# A nanobody against mannan-binding lectin from Gadoidei

Target, mannan-binding lectin from Gadoidei: MNKNSISTNEEMLHGEFLKSLNGNYRAVFQIDSNLVIYGTTALWHTDTAQTTGVRLVLQDDGNLVMVTHKKSIVWNTETKDKQVSQRMRLTLTDAGYLEITRDGEKIWTSENSKGTKP

Starting nanobody, numbered, like the target, sequentially along the chain: EVQLVESGGGLVQPGGSLRLSCAASGRTFSTNAMAWFRQAPGQEREFVAGIIWLIDMILYADSVRGRFTNSRDNSKNTLYLQMNSLRAEDTAVYYCAAQTNALRGLVNNPNVYDYWGQGTLVTVSS

Structure prediction before any mutation:
């Protein structure tokens, strides 16, 4: 896995990760269902270890959701919008955080959010 | 089953250097992370440095960053810790640990590691 981002309606499965362009960071969707940003150490995580989340999906409604086999949400960014977009992007930046853009506009960052477990 | 054997500990003066080795043997397929931890008397076990294969990352505790270098020789299944500019507070028993199968928890948490070596003593003293 050598990409720094996923786009509209794309997903990450267990063990998949994003790599920042400068190579200094990884965002890993771990087999224990935690999503962790690693840099010099573990810098940020969703605190979803040992939950049953199996897919992380960047939805066209703007929400990044971690879902179970039964489609229940175990974590999300709470960035859902009324209008769908085909220009969603989740990026691991060279500063070591995740950001979501909608039509090129930043709507969420891990720099100031841990997301929400419903 | 994986077996881990540490070596390279000893007595060294402040400012000195040591190189620790951790040789892994047994069923080593699917080892996902290896790490060094240390424990001084009366203290809890402390993360020192780690390597995560899956994501090709090397990690360090803040207290050792810039002084210690963690590396791996894949051909020999050996993890190395080069320790430079040693200080009295680095005195501890150093343990090698490995996590197999899949990356779990946070790499700096000792409870996520399946296998541990016996430890090698490092003493930094005048």
């Amino acid at each position: 896995m050598n990409k720094n981002s996923i786009s509209t309606n794309e997903e990450m499965l267990h063990g998949e990760f994003l790599k920042s362009l400068n190579g200094n960071y990884r965002a890993v969707f771990q087999i224990d269902s935690n999503l962790v940003i690693y840099g010099t150490t573990a810098l940020w995580h969703t605190d979803t270890a040992q939950t049953t989340g199996v897919r992380l999906v960047l939805q066209d409604d703007g929400n990044l959701v971690m879902v179970t086999h039964k489609k229940s949400i175990v974590w999300n960014t709470e960035t859902k919008d009324k209008q769908v977009s085909q220009r969603m992007r989740l990026t691991l930046t060279d500063a070591g955080y995740l950001e979501i853009t909608r039509d090129g506009e930043k709507i969420w960052t891990s720099e100031n959010s841990k997301g929400t477990k419903p | 089953e994986v077996q881990l054997v540490e070596s390279g500990g000893g007595l060294v003066q402040p400012g000195g250097s040591l190189r620790l080795s951790c040789a892994a043997s047994g069923r080593t397929f699917s080892t996902n992370a290896m790490a060094w931890f240390r424990q001084a008397p009366g203290q809890e076990r402390e993360f020192v440095a780690g390597i995560i294969w899956l994501i090709d990352m090397i990690l360090y505790a803040d207290s050792v960053r810039g002084r210690f270098t963690n590396s791996r020789d894949n051909s020999k299944n050996t993890l190395y810790l080069q320790m430079n500019s040693l200080r009295a507070e680095d005195t501890a028993v150093y343990y090698c640990a490995a996590q197999t199968n899949a990356l779990r928890g946070l790499v700096n948490n000792p409870n996520v590691y399946d296998y541990w070596g016996q430890g090698t003593l490092v003493t930094v003293s005048s």

Every structure and every verdict on binding below comes from computation, not from a laboratory measurement.

## CDR2 beside Gly39, and the two ends of CDR3

The first candidate changes Ile58 to His, in CDR2 of the binder. It is predicted to diminish binding, so the starting design stays as the template. Ile58 only grazes the target's Gly39, and the model finds no settled position for His58. With so little contact at stake, the explanation is thin. One inference is that a polar ring suits this spot less well than a small greasy side chain.

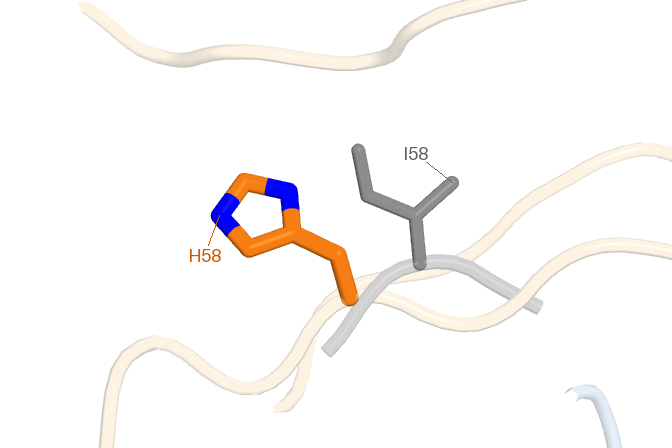
Ile58 to His in close-up, with the old side chain gray and the new one orange; target residues would be blue, but none is close enough to be drawn. These views use one predicted model apiece and draw its polar contacts as dashes; a bond that most other predictions lack is treated as absent in the text.

The next candidate changes Asn109 to Glu, towards the far end of CDR3. This change is predicted to boost binding, and it is carried forward into the template. Asn109 has no lasting contact with the target, and neither does Glu109, so the contacts do not explain the gain. The change does add a negative charge, and charge can act beyond direct touch, but that is only a possibility here.

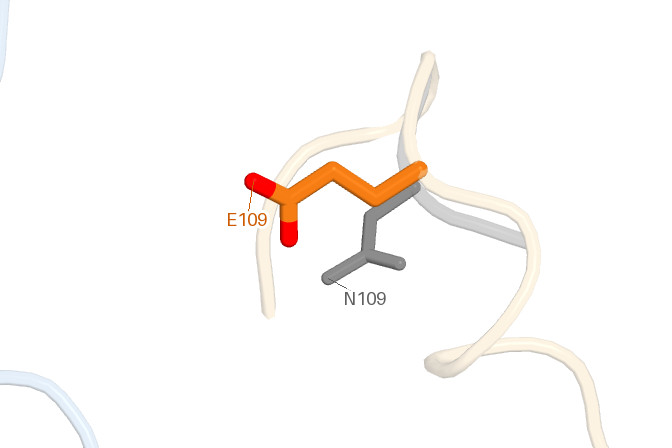
Asn109 to Glu in close-up, with no target residue close enough to be drawn.

Near the start of the contacting part of CDR3, Ala102 to Gly comes next. The change is predicted to be advantageous, and the template now carries both Gly102 and Glu109. The gain arrives even though contact shrinks: Ala102 rests against the target's Ile31, while Gly102 hardly reaches it. Perhaps the smaller, more flexible residue lets the loop settle more easily, but the contacts alone do not show this.

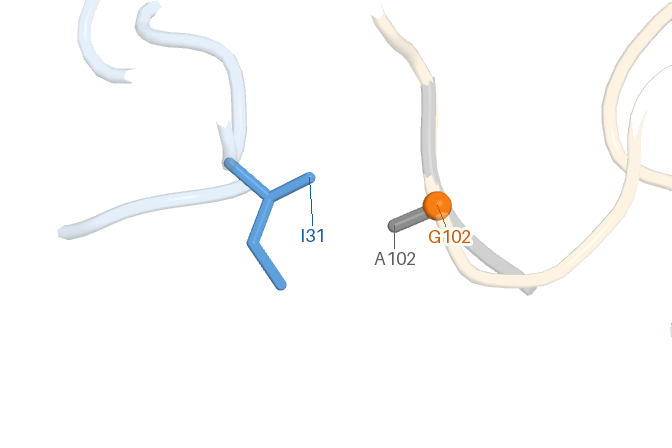
Ala102 to Gly in close-up, beside the target's Ile31.

Position 58 in CDR2 is then revisited, with Ile58 to Val. This change is predicted to be tolerated, leaving binding about where it was, and the template does not move. The slight touch on the target's Gly39 disappears, with no visible penalty. Set beside the weaker His58 candidate, this suggests that the greasy character of the side chain matters more here than the faint contact it makes.

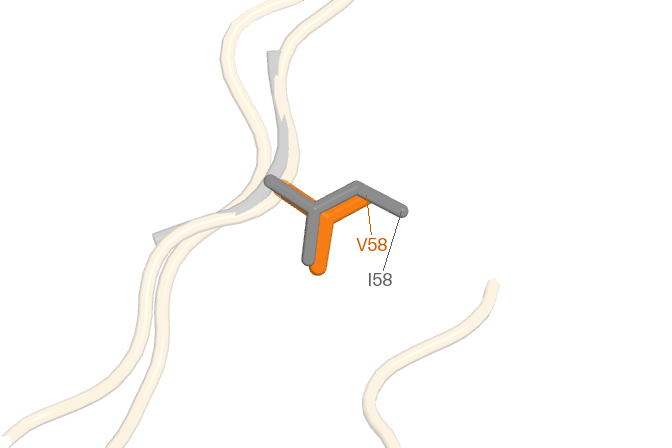
Ile58 to Val in close-up, with no target residue close enough to be drawn.

## The middle of CDR2 and the middle of CDR3

This candidate changes Ile55 to Trp, in the middle of CDR2. It is predicted to be severely damaging, and the template is kept as it was. Ile55 packs against Phe17, Arg26, Val28 and Tyr38 of the target, and its backbone hydrogen-bonds to Arg26. Trp55 still meets the first three, but loses Tyr38 and the backbone bond. The disturbance spreads to its neighbours: Asp56 loses its own backbone hydrogen bond to Arg26, and Met57 loses its packing on Gly39. The likely reason is size, with the large aromatic side chain too bulky for a space that isoleucine fills.

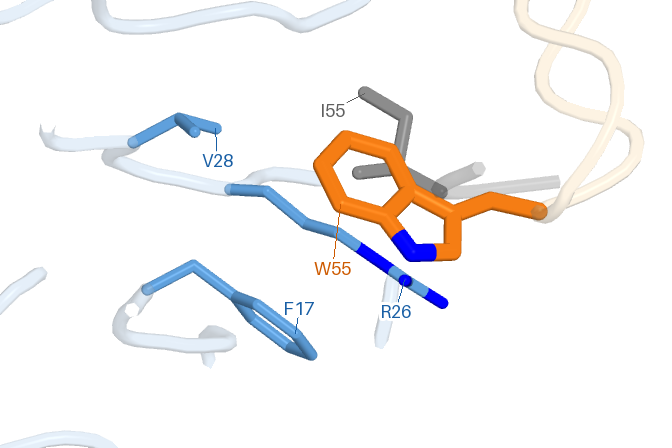
Ile55 to Trp in close-up, the old binder laid onto the new pose, with the target's Phe17, Arg26 and Val28.

In CDR3, the change is Leu103 to Glu. It is predicted to diminish binding sharply, so the template stands. Leu103 packs on the target's Gln30, and Glu103 does too, so the direct contact survives. What goes missing is next door: Arg104 no longer packs on Asp32, and Gly105 loses its backbone hydrogen bond to Tyr38. A plausible reading is that a negative charge is costly here, since it finds no positively charged partner on the target.

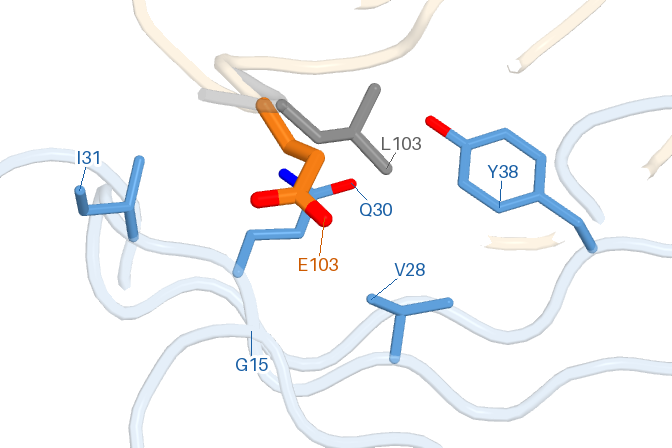
Leu103 to Glu in close-up, with Gln30, Ile31 and Tyr38 among the target residues drawn.

One residue along, Arg104 becomes Asn. The candidate is predicted to bind less well than the template, which is retained. Arg104 lies against the target's Ile31 and Asp32; Asn104 keeps Ile31 but lets go of Asp32. Leu103 gains a backbone-to-backbone hydrogen bond with Ile31, yet this does not rescue the prediction. Asparagine is shorter and carries no charge, so the probable loss is a positive group close to the negatively charged Asp32.

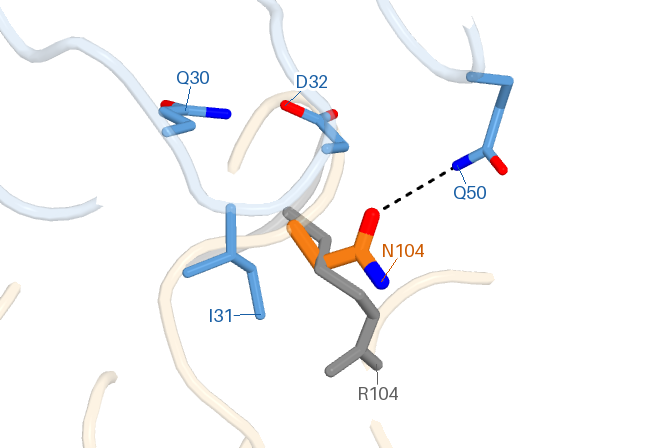
Arg104 to Asn in close-up, with Ile31 and Asp32 among the target residues drawn.

## CDR2 along Arg26, Tyr38 and the threonines

At the end of CDR2, Leu59 is changed to Phe. The change is predicted to be tolerated, with binding close to level, and the template is not replaced. Both side chains pack on the same target residues: Tyr38, Thr40 and Thr41. Elsewhere, Leu103 gains a backbone-to-backbone hydrogen bond with the target's Ile31, while Tyr60 loses one with Thr40 and Val107 leaves Tyr38. It seems that an aromatic side chain can do the same greasy job as leucine here, with the surrounding gains and losses roughly cancelling.

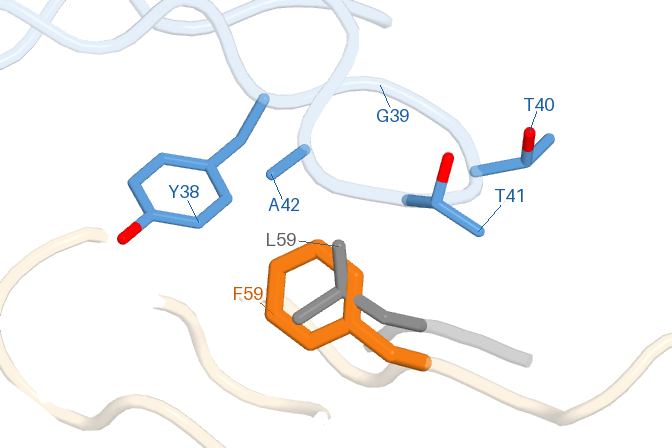
Leu59 to Phe in close-up, with the target's Tyr38, Thr40 and Thr41 among the residues drawn.

Two positions back in CDR2, the change is Met57 to Asp. Binding is predicted to fall steeply, and the template remains in place. Met57 packs on the target's Arg26, Tyr38 and Gly39. Asp57 forms a salt bridge with Arg26, but touches neither of the other two. The whole pose shifts as well: Ile55 loses its packing on Tyr38, and both Ile55 and Asp56 lose their backbone hydrogen bonds to Arg26. The inference is that one well-matched pair of charges does not repay the greasy contact and the neighbouring bonds given up for it.

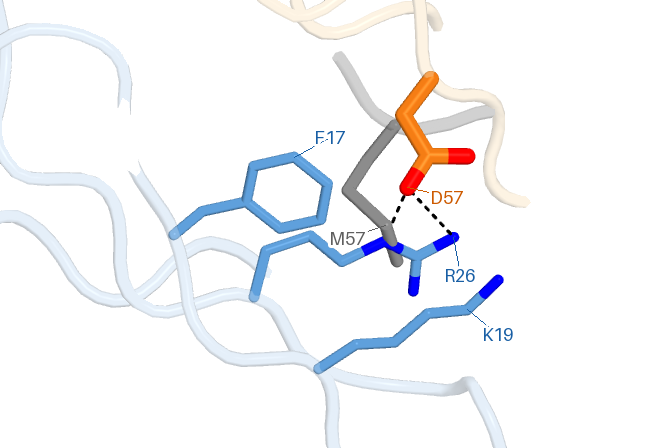
Met57 to Asp in close-up, the old binder laid onto the new pose, with Phe17, Lys19 and Arg26 of the target.

A further candidate returns to position 55, with Ile55 to Asn. This one too is predicted to be highly damaging, and the template is unchanged. Ile55 has its four packing partners, Phe17, Arg26, Val28 and Tyr38, along with the backbone bond to Arg26. The model cannot place Asn55 with any confidence, so none of these contacts can be counted on. Asparagine is polar and offers little greasy surface, which probably makes it a poor stand-in against Phe17 and Val28.

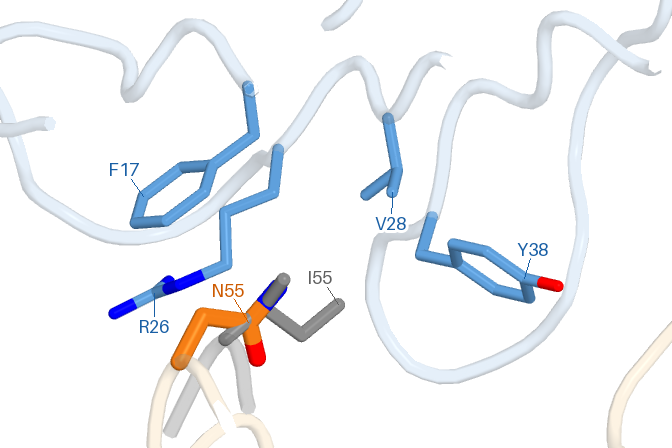
Ile55 to Asn in close-up, with the target's Phe17, Arg26, Val28 and Tyr38.

## CDR3 from Leu103 to Val107

Leu103, in CDR3, is tried again, this time as Val. The change is predicted to diminish binding, and the template holds. Val103 still packs on the target's Gln30, just as Leu103 does, so the list of contacts barely separates the two. Valine is a little smaller, though, and may simply fill the space less completely. That would be a milder fault than the charge of Glu103, in keeping with the smaller predicted loss.

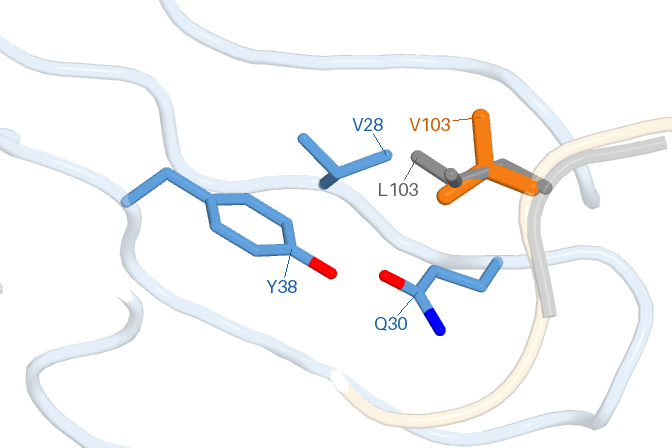
Leu103 to Val in close-up, with the target's Val28, Gln30 and Tyr38.

Further along the loop, Val107 is changed to Phe. Predicted binding is about the same, so the change counts as tolerated and the template carries on. Val107 packs on the target's Tyr38, whereas Phe107, despite its size, only brushes it. Leu103 picks up packing on Tyr38, while framework residue Arg65 loses its packing on Thr40. A larger greasy side chain appears to find no extra surface of its own to use here.

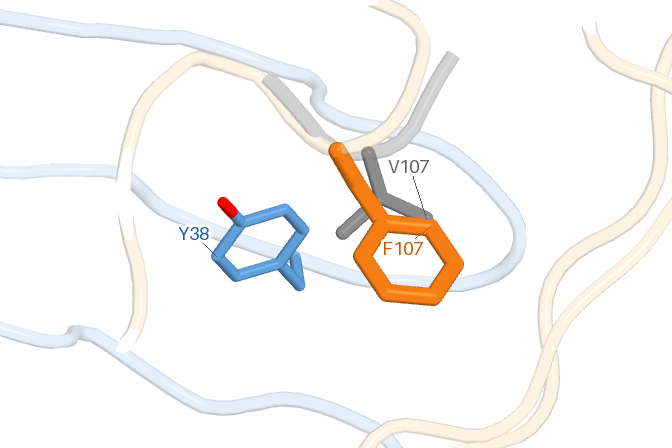
Val107 to Phe in close-up, beside the target's Tyr38.

Between those two positions sits Leu106, changed here to Lys. The candidate is predicted to be badly damaging to binding, and the template is left alone. Leu106 packs on Val36, Ala42 and His45 of the target. Lys106 keeps Ala42 and His45 but gives up Val36. The probable cost is placing a positive charge where a greasy side chain meets a largely greasy patch.

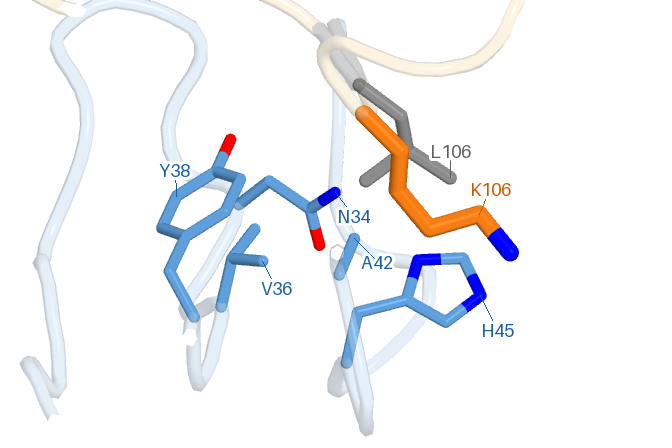
Leu106 to Lys in close-up, with Val36, Ala42 and His45 among the target residues drawn.

The neighbouring Gly105 is changed to Leu. Predicted binding drops heavily, and the template stays. Gly105 has no side chain to offer; it works through its backbone, which hydrogen-bonds to the target's Gln30, Asp32 and Tyr38. Leu105 has no reliable position in the model, so those bonds cannot be assumed to survive. Most likely, the added bulk is unwelcome where the backbone lies this close to the target.

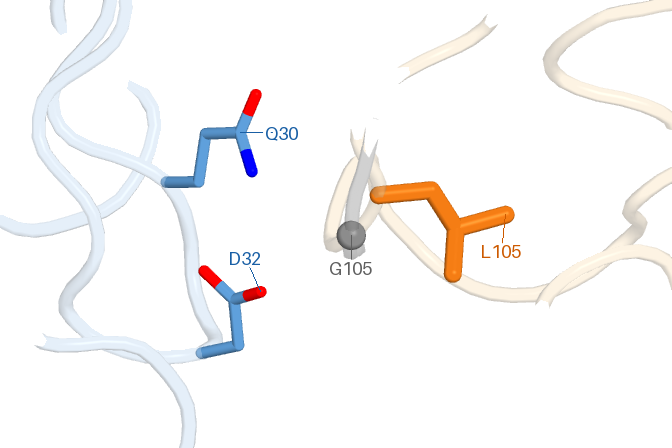
Gly105 to Leu in close-up, with the target's Gln30 and Asp32.

Position 107 comes up once more, now with Val107 to Glu. The change is predicted to boost binding, and it joins Gly102 and Glu109 in the template. Val107 packs on the target's Tyr38; Glu107 turns to Thr41 and Ala42 instead, and its side chain hydrogen-bonds to the backbone of Ala42. Leu103 also gains a backbone-to-backbone hydrogen bond with Ile31, while Leu106 loses its packing on Ala42. The new bond is a likely source of the gain, since neither valine nor phenylalanine has a side chain that could make it.

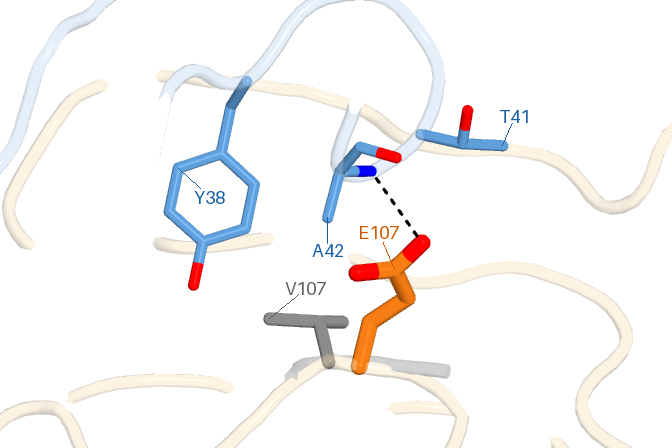
Val107 to Glu in close-up, with the target's Tyr38, Thr41 and Ala42.

## The whole interface

The best design overall carries three changes from the start: Ala102 to Gly, Val107 to Glu and Asn109 to Glu. Together they are predicted to improve binding by a large margin, and the modelled interface is a confident one.

Best design: EVQLVESGGGLVQPGGSLRLSCAASGRTFSTNAMAWFRQAPGQEREFVAGIIWLIDMILYADSVRGRFTNSRDNSKNTLYLQMNSLRAEDTAVYYCAAQTNGLRGLENEPNVYDYWGQGTLVTVSS

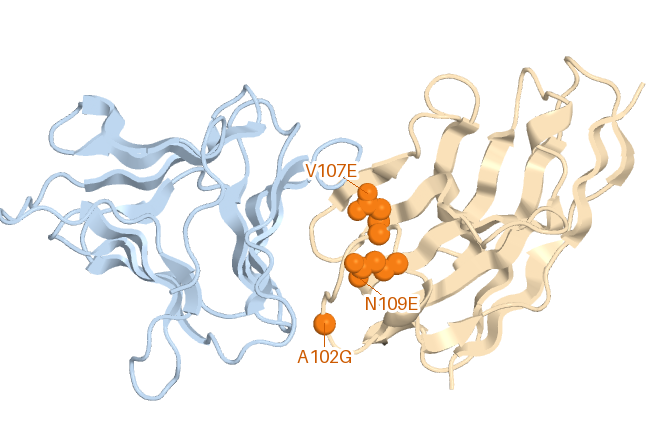
The whole final complex, target pale blue and binder pale orange, with the side chains that differ from the start as orange spheres.

## What this target wants from a binder

The predictions favor a greasy core in CDR2. Position 55 carries much of it, against the target's Phe17, Arg26, Val28 and Tyr38, and wants a side chain of isoleucine's size: both the bulky tryptophan and the polar asparagine cost heavily. Position 57 favors methionine over aspartate, even though aspartate pairs with Arg26. Position 59 accepts leucine or phenylalanine, and position 58 accepts isoleucine or valine but not histidine.

In CDR3, position 103 wants a full leucine, with valine weaker and glutamate much worse. Position 104 favors arginine, near Asp32. Position 105 is best left as glycine, so that its backbone can reach the target, and position 106 favors leucine over lysine. Position 107 tolerates valine or phenylalanine but does best with glutamate, which can bond to the backbone at Ala42.

Glycine at 102 and glutamate at 109 are also favored, though the contacts do not show why, so they are weaker guides for new designs. Above all, the predictions advise against putting charge into the greasy contacts at 57, 103 and 106, and against adding bulk at 55 or 105. A charged side chain looks worthwhile where it gains a partner without breaking up its neighbours' contacts, as at 107.